# Reading a nanobody interface with an anti-anti-sigma factor

The starting design is a 126-residue nanobody directed at an anti-anti-sigma factor from Nonomuraea pusilla, whose sequence here may be one domain of the protein. All structures and binding changes are computational predictions, not experimental observations.

Target: MTAAGAGRRGAPAGTAPSCHLLHADDLVRVTCTRGSGPSVVRLAGEVDASNAAEVGRALARARQIDELIVLDAAGLAFVDVAGVRTLARFCREGWTRLDNVPPRMMRLLRVLNWPLV

Starting nanobody: QVQLVESGGGLVQAGDSLRLSCAASGRTEDIKALGWFRQALGKEREFVAVILWSGRYTYYTDSVKGRFTISRDNAKNTVYLQMNSLKPEDTAVYYCARVLNIIDSGGRILVDYDYWGQGTQVTVSS

This is the structural model for those sequences.
């Protein structure tokens, strides 16, 4: 029986960022980088109906660690409506900054009436 | 359901300071972030600054970094914008709004928000 992290909290200032694999499949890798700033979750590859649920669960795990998430979509080569709905739901469940949103994802967000001003 | 009221604007000279207030009332538990926007005469509104309701995150447009500070008072459900070293180009009506998300698409920052108050005029003369 072990209690991980008992009596220990975050690393000292100046510690190198850590990178964690949250999910990987044949289509996508989801990683989370933690450091002195907000946690950055990166999507690399493709998100569609076949893996959107697993991606959603991986994002939820990241949210359990840090309320402030930057979702980095620079590596997102493809996303369909199911993928965009999953990502949008994640953003609505807590505050998120979406970085490097590809044009296809922006088009789908507009089709789904994402509340942009 | 949420009401936002801005105050603290006025006429000042370049180099002066002003502090704007945004008082939130109603169902404030629905607020994740509040932000300041401004609109100069004849121009489109522009984003100025945002703060998470928790206070853990702030973000500023480049033209105000180092001069403006956004902060929050939990006890009063109030967000402040401290504006130092004011310049004539800061002249605008300043609006407080509920911020829903920030989106960066190709370097273009889009701020997703759904409500703002009536605004408060800031005029900076040279």
């Amino acid at each position: 029986m072990t209690a991980a992290g008992a009596g220990r909290r975050g690393a000292p200032a100046g510690t190198a960022p850590s990178c964690h694999l949250l999910h990987a499949d044949d289509l996508v890798r989801v990683t989370c980088t933690r450091g002195s700033g907000p946690s950055v979750v990166r999507l690399a590859g493709e998100v569609d109906a076949s893996n959107a649920a697993e991606v959603g669960r991986a994002l939820a795990r990241a949210r359990q660690i840090d309320e402030l998430i930057v979702l980095d979509a620079a590596g997102l080569a493809f996303v369909d409506v199911a993928g965009v709905r999953t990502l949008a739901r994640f953003c609505r469940e807590g505050w998120t900054r979406l970085d490097n949103v590809p044009p296809r994802m922006m088009r789908l967000l507009r089709v789904l009436n994402w509340p942009l001003v | 359901q949420v009401q936002l009221v801005e105050s603290g604007g006025g006429l000042v000279q370049a180099g002066d300071s002003l502090r704007l207030s945004c008082a939130a009332s109603g169902r404030t538990e629905d607020i994740k972030a509040l932000g300041w926007f401004r609109q100069a005469l004849g121009k489109e509104r522009e984003f100025v600054a945002v703060i998470l309701w928790s206070g853990r995150y702030t973000y500023y447009t480049d033209s105000v970094k180092g001069r403006f500070t956004i902060s929050r008072d939990n006890a009063k459900n109030t967000v402040y914008l401290q504006m130092n070293s004011l310049k004539p180009e800061d002249t605008a009506v300043y609006y407080c709004a509920r911020v829903l998300n920030i989106i960066d698409s190709g370097g273009r920052i889009l701020v997703d928000y759904d409500y703002w108050g009536q605004g408060t005029q800031v005029t900076v003369s040279s």

Numbering runs sequentially along each chain, not by an antibody scheme.

The nanobody's CDR3 lies along the target strand W95–L98, with I102 and D104 making backbone hydrogen bonds, while D112 and Y113 reach the target's P115–V117 tail. In CDR2, L52 and Y57 rest against target L68 and W95, S54 hydrogen-bonds to target E67, and R56 forms a salt bridge with target D66. K32 of CDR1 also touches target W95.

Each step makes replacements in the nanobody and is judged against the current lead, the best design so far.

## 1. K32E

What is the expected affinity change for the K32E variant?

Prediction: A decrease. In CDR1, K32 lies against target W95, but the glutamate variant cannot be placed reliably. Lysine's long, positively tipped chain probably suits an aromatic neighbor better than a carboxylate does. The starting design remains the current lead.

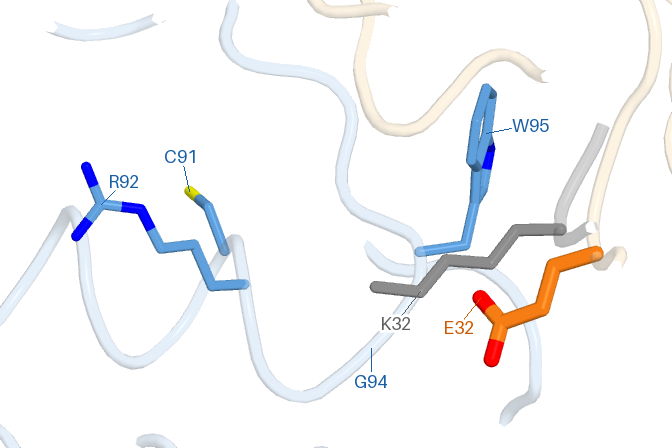
K32E near target R92, G94 and W95, with the old side chain gray, the new one orange and target residues blue, as in all the close-ups. These views use one predicted model apiece and draw its polar contacts as dashes; the text follows the consensus of the predictions, so the two can differ.

## 2. L52I

Does L52I compromise binding?

Prediction: No, binding is about the same. Isoleucine keeps this CDR2 position's contacts with target L68 and W95, so moving the branch of a hydrophobic side chain seems to matter little. The replacement is not kept.

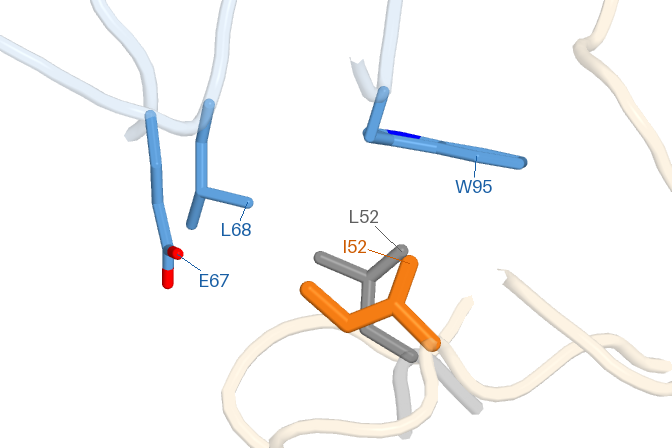
L52I beside target E67, L68 and W95.

## 3. Y59N

By your best estimate, does Y59N strengthen, weaken or preserve binding?

Prediction: It strengthens it, by this estimate. Y59 in CDR2 only grazes target R97, and asparagine finds no lasting partner. Elsewhere, nanobody V99 gains contact with target W95, I103 leaves target V101, and D104 leaves target D99, a like charge.

The local contacts do not explain the gain, though removing the ring may let CDR3 settle differently. Y59N joins the current lead.

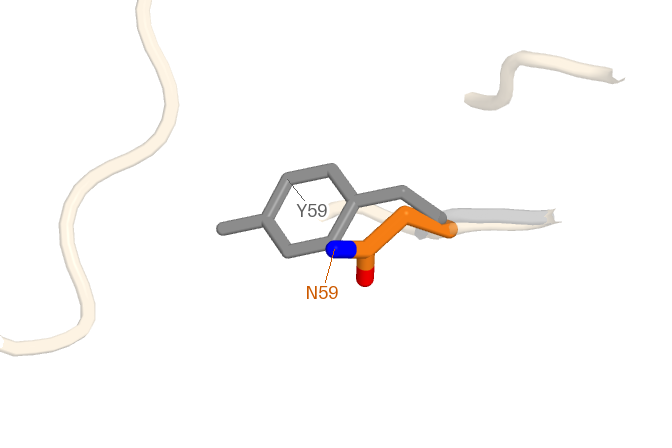
Y59N, with the old binder laid onto the new pose and no target residue close enough to draw.

## 4. R108K

How is affinity expected to change with R108K?

Prediction: It falls. R108 in CDR3 just brushes target L116, and the lysine variant has no dependable placement. Charge is conserved, so arginine's reach or broad hydrogen-bonding tip may matter, although so faint a contact is weak evidence. R108 stays.

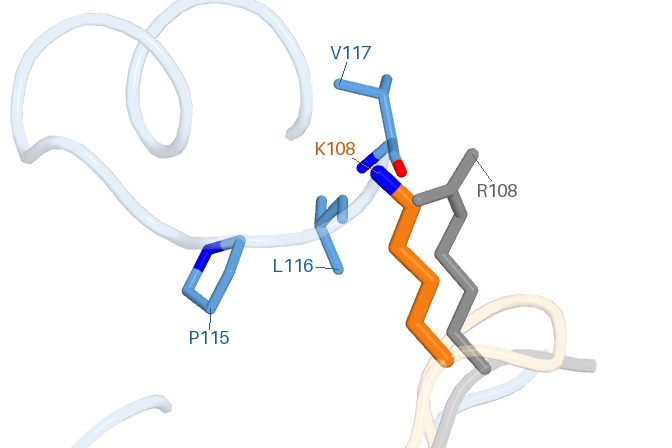
R108K near target P115, L116 and V117, with the variant laid onto the earlier pose.

## 5. D112T

Is binding compromised by D112T?

Prediction: Yes, binding is weaker. In the current lead, D112 of CDR3 forms a salt bridge with R92 on a target helix. With threonine, the arrangement of the complex becomes uncertain. A short, neutral side chain cannot supply that charge pairing, which plausibly accounts for the loss. D112 is retained.

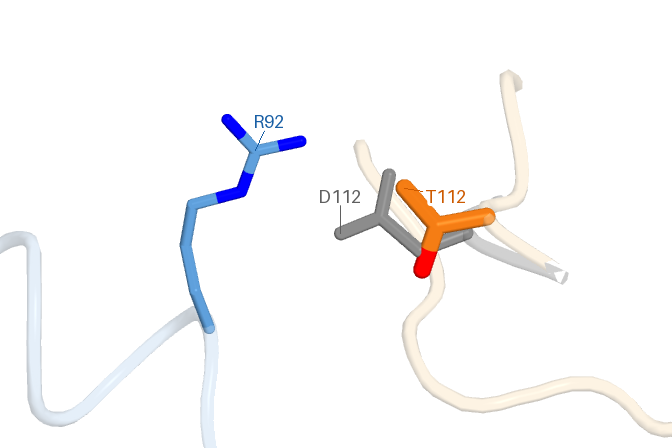
D112T beside target R92, with the variant overlaid on the earlier pose.

## 6. N101L

Would you estimate that N101L strengthens, weakens or preserves binding?

Prediction: It weakens it greatly. N101 in CDR3 sits against target R92 and hydrogen-bonds to its backbone. The leucine variant yields no trustworthy pose. Leucine is similar in size but has no amide, so it would probably leave a polar backbone group without a partner. The current lead is unchanged.

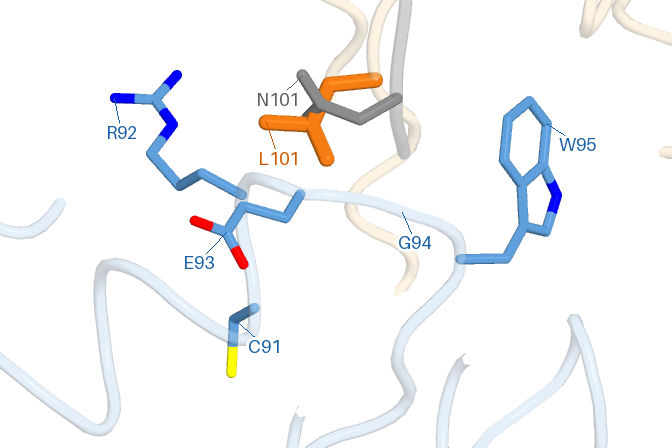
N101L by target C91–W95, with the variant laid onto the earlier pose.

## 7. N101L and L110R

What affinity change is expected when N101L is combined with L110R?

Prediction: A large decrease. Both positions are in CDR3, where N101 bonds to the backbone of target R92 and L110 lightly touches target P115. The double variant cannot be positioned with confidence.

N101L alone already gives a large predicted loss. L110R does not rescue it, and its own effect remains unknown. Neither is kept.

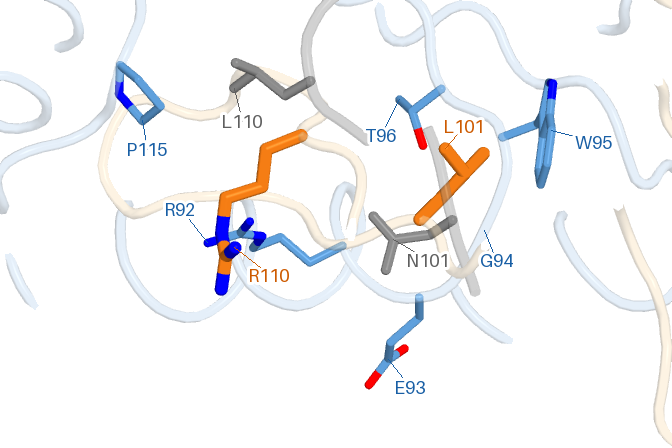
N101L and L110R near target R92–T96 and P115, with the variant overlaid on the earlier pose.

## 8. D104N

Does binding suffer with D104N?

Prediction: Yes, it weakens. D104 in CDR3 pairs its backbone with target T96 and L98 and lies against target R97. The asparagine variant's placement is unresolved. Since asparagine could make the same backbone bonds, the likelier cause is the loss of negative charge beside the target arginine. The replacement is dropped.

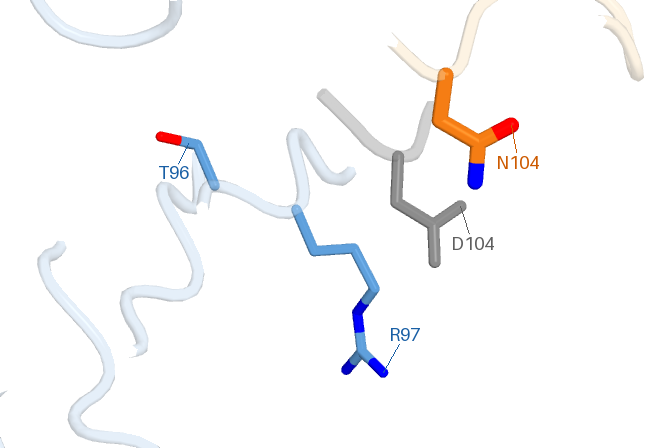
D104N next to target T96 and R97, with the variant laid onto the earlier pose.

## 9. D104E and S105N

Together, do D104E and S105N strengthen, weaken or preserve binding, by your estimate?

Prediction: They strengthen it greatly. In CDR3, E104 keeps the backbone bonds to target T96 and L98 and the contact with target R97. N105 rests firmly against target L98, which serine only skimmed, and nanobody I103 gains contact with target L116.

Longer side chains may fit the strand better while preserving the charge, but neither replacement is tested alone, so the credit belongs to the pair. Both enter the current lead.

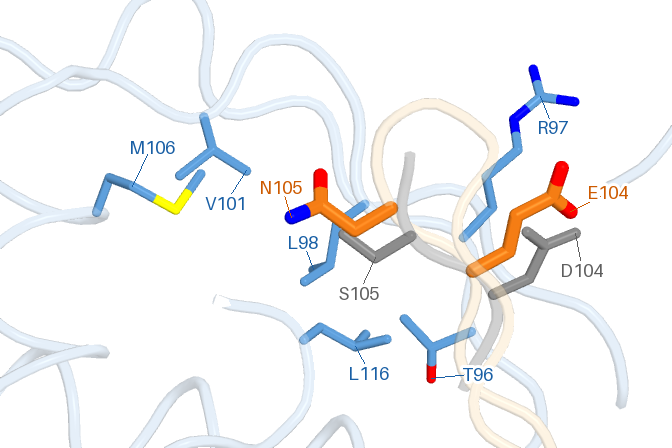
D104E and S105N with target T96–L98, V101, M106 and L116.

## 10. N101L in the updated lead

What is the expected affinity change for N101L in this background?

Prediction: A large decrease. N101 still bonds to the backbone of target R92 and now lies against target G94. Leucine again leaves the complex without a reliable pose. The changes farther along CDR3 apparently do not make the amide dispensable, and N101 stays.

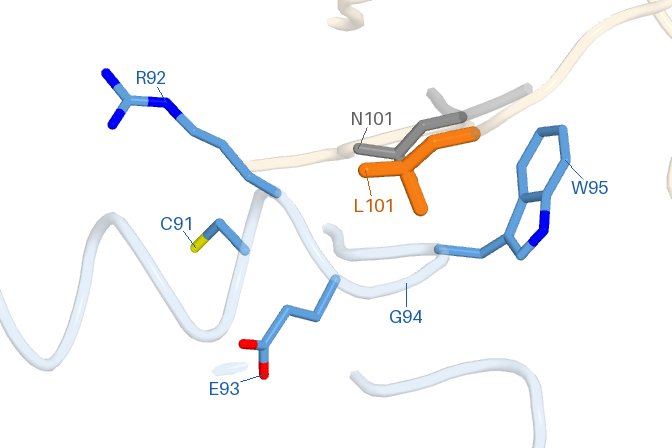
N101L near target C91–W95, with the variant superimposed on the earlier pose.

## 11. N101G

Does N101G compromise binding?

Prediction: Yes, binding is reduced. Glycine loses the hydrogen bond to the backbone of target R92 and keeps only glancing contact with target R92 and G94.

Both glycine and leucine lack the amide, which supports a role for that bond. Leucine's larger predicted loss may reflect the added cost of nonpolar bulk against polar backbone. The current lead stands.

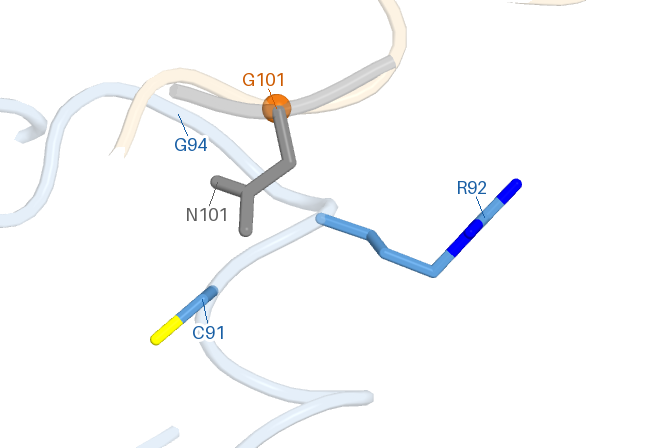
N101G with target C91, R92 and G94, the old binder laid onto the new pose.

## 12. R108Y

What is your best estimate for R108Y: stronger, weaker or preserved binding?

Prediction: Much weaker. In the current lead, R108 lies along target L116 and hydrogen-bonds to its backbone. Tyrosine loses the bond and scarcely reaches that residue.

Taken with the lysine result, this suggests that the target's tail favors arginine's combination of length and hydrogen-bonding geometry over either charge or bulk alone. R108 is retained.

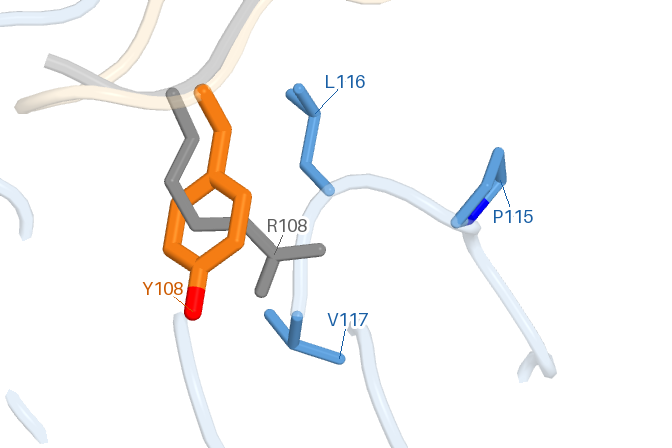
R108Y beside target P115, L116 and V117.

## 13. L52S

What change in affinity is expected from L52S?

Prediction: A large increase. L52 contacts target E67, L68 and W95. Serine gives up L68, keeps the others and adds a hydrogen bond to target E67.

Nearby, nanobody K32 gains a bond to the backbone of target E93, S54 gains a backbone hydrogen bond with target E67, and Y57 reaches target P38. Nanobody A33 and V99 lose contact with target W95, and R56 with target L68.

Where isoleucine changed little, a small hydroxyl side chain seems to satisfy the target's acidic loop and let CDR2 reseat. L52S is carried into the current lead.

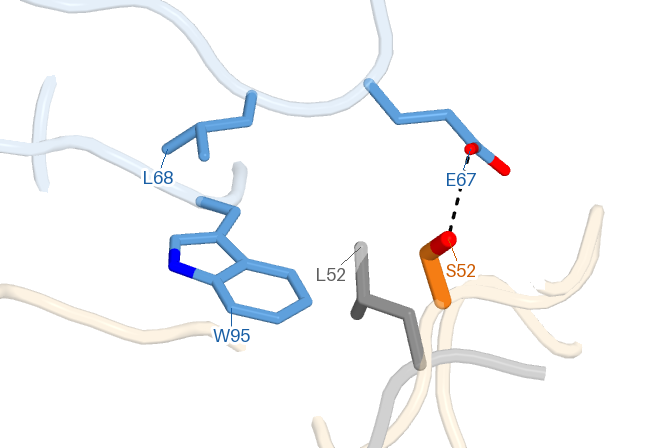
L52S with target E67, L68 and W95.

## 14. R56N

Is binding impaired by R56N?

Prediction: Yes, severely. R56 in CDR2 forms a salt bridge with target D66, whereas the shorter, neutral asparagine holds no stable contact.

The nanobody shifts, losing the bonds from K32 to target E93 and from S52 to target E67, along with V50's contact with target W95. Its K32, A33 and F37 pick up target G94, W95 and V117, respectively, apparently without compensating. The salt bridge probably anchors CDR2, and R56 stays.

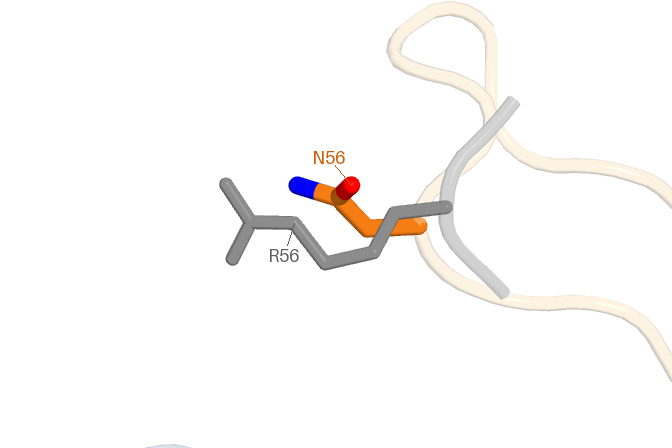
R56N, with the old binder laid onto the new pose and no target residue near enough to show.

## 15. E104N

By your estimate, does E104N strengthen, weaken or preserve binding?

Prediction: It weakens it sharply. In the current lead, E104 forms a salt bridge with target R97, a hydrogen bond to target W95, and backbone bonds with target T96 and L98. Asparagine retains only backbone pairing, now with target L98 and N100.

The pose moves. Nanobody K32 and A33 settle against target W95 and F37 against target V117, but K32 loses its bond to target E93, Y57 its bond to target D66, and V50 its contact with target W95. As with D104N, removing the charge beside target R97 is a likely cause. E104 is kept.

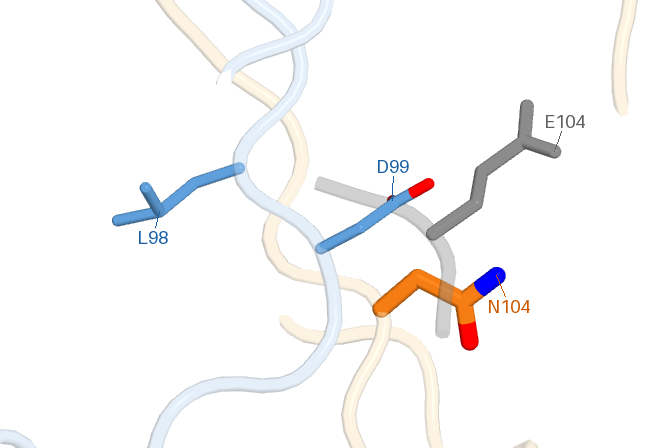
E104N near target L98 and D99, with the old binder laid onto the new pose.

## What the predictions favor

The best design overall comes from step 13 and carries L52S, Y59N, D104E and S105N. It is predicted to bind far better than the starting design, with a confidently modelled interface.

Final nanobody: QVQLVESGGGLVQAGDSLRLSCAASGRTEDIKALGWFRQALGKEREFVAVISWSGRYTNYTDSVKGRFTISRDNAKNTVYLQMNSLKPEDTAVYYCARVLNIIENGGRILVDYDYWGQGTQVTVSS

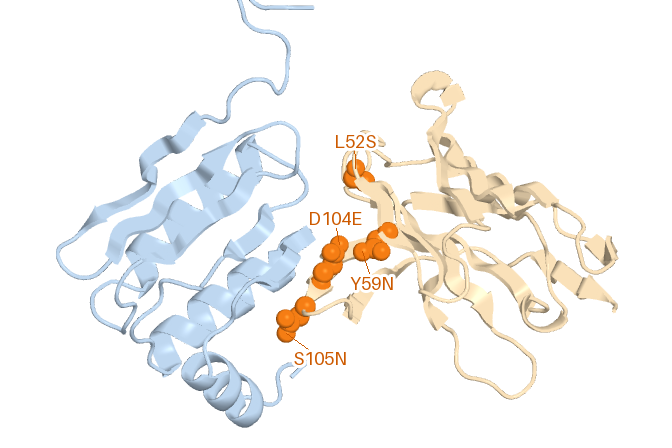
The whole final complex, with the target pale blue, the binder pale orange and side chains that differ from the start as orange spheres.

Along the target's G94–L98 stretch, the predictions favor backbone pairing through nanobody I102 and E104, with an acidic side chain at 104 facing target R97. Glutamate there is favored together with N105, which lies against target L98. Nanobody 101 needs an amide for the backbone of target R92.

At the target's acidic D66–E67 loop, the models favor arginine at nanobody 56 and a small hydrogen-bonding residue at 52. Nanobody V50, Y57 and I102 cover target W95, while I103, R108 and L110 engage the target's tail around L116. Asparagine is preferred to tyrosine at nanobody 59, though it makes no direct contact.

The predictions argue against reversing the charge of nanobody K32, neutralizing positions 56, 104 or 112, placing leucine or glycine at 101, and exchanging R108 for lysine or tyrosine.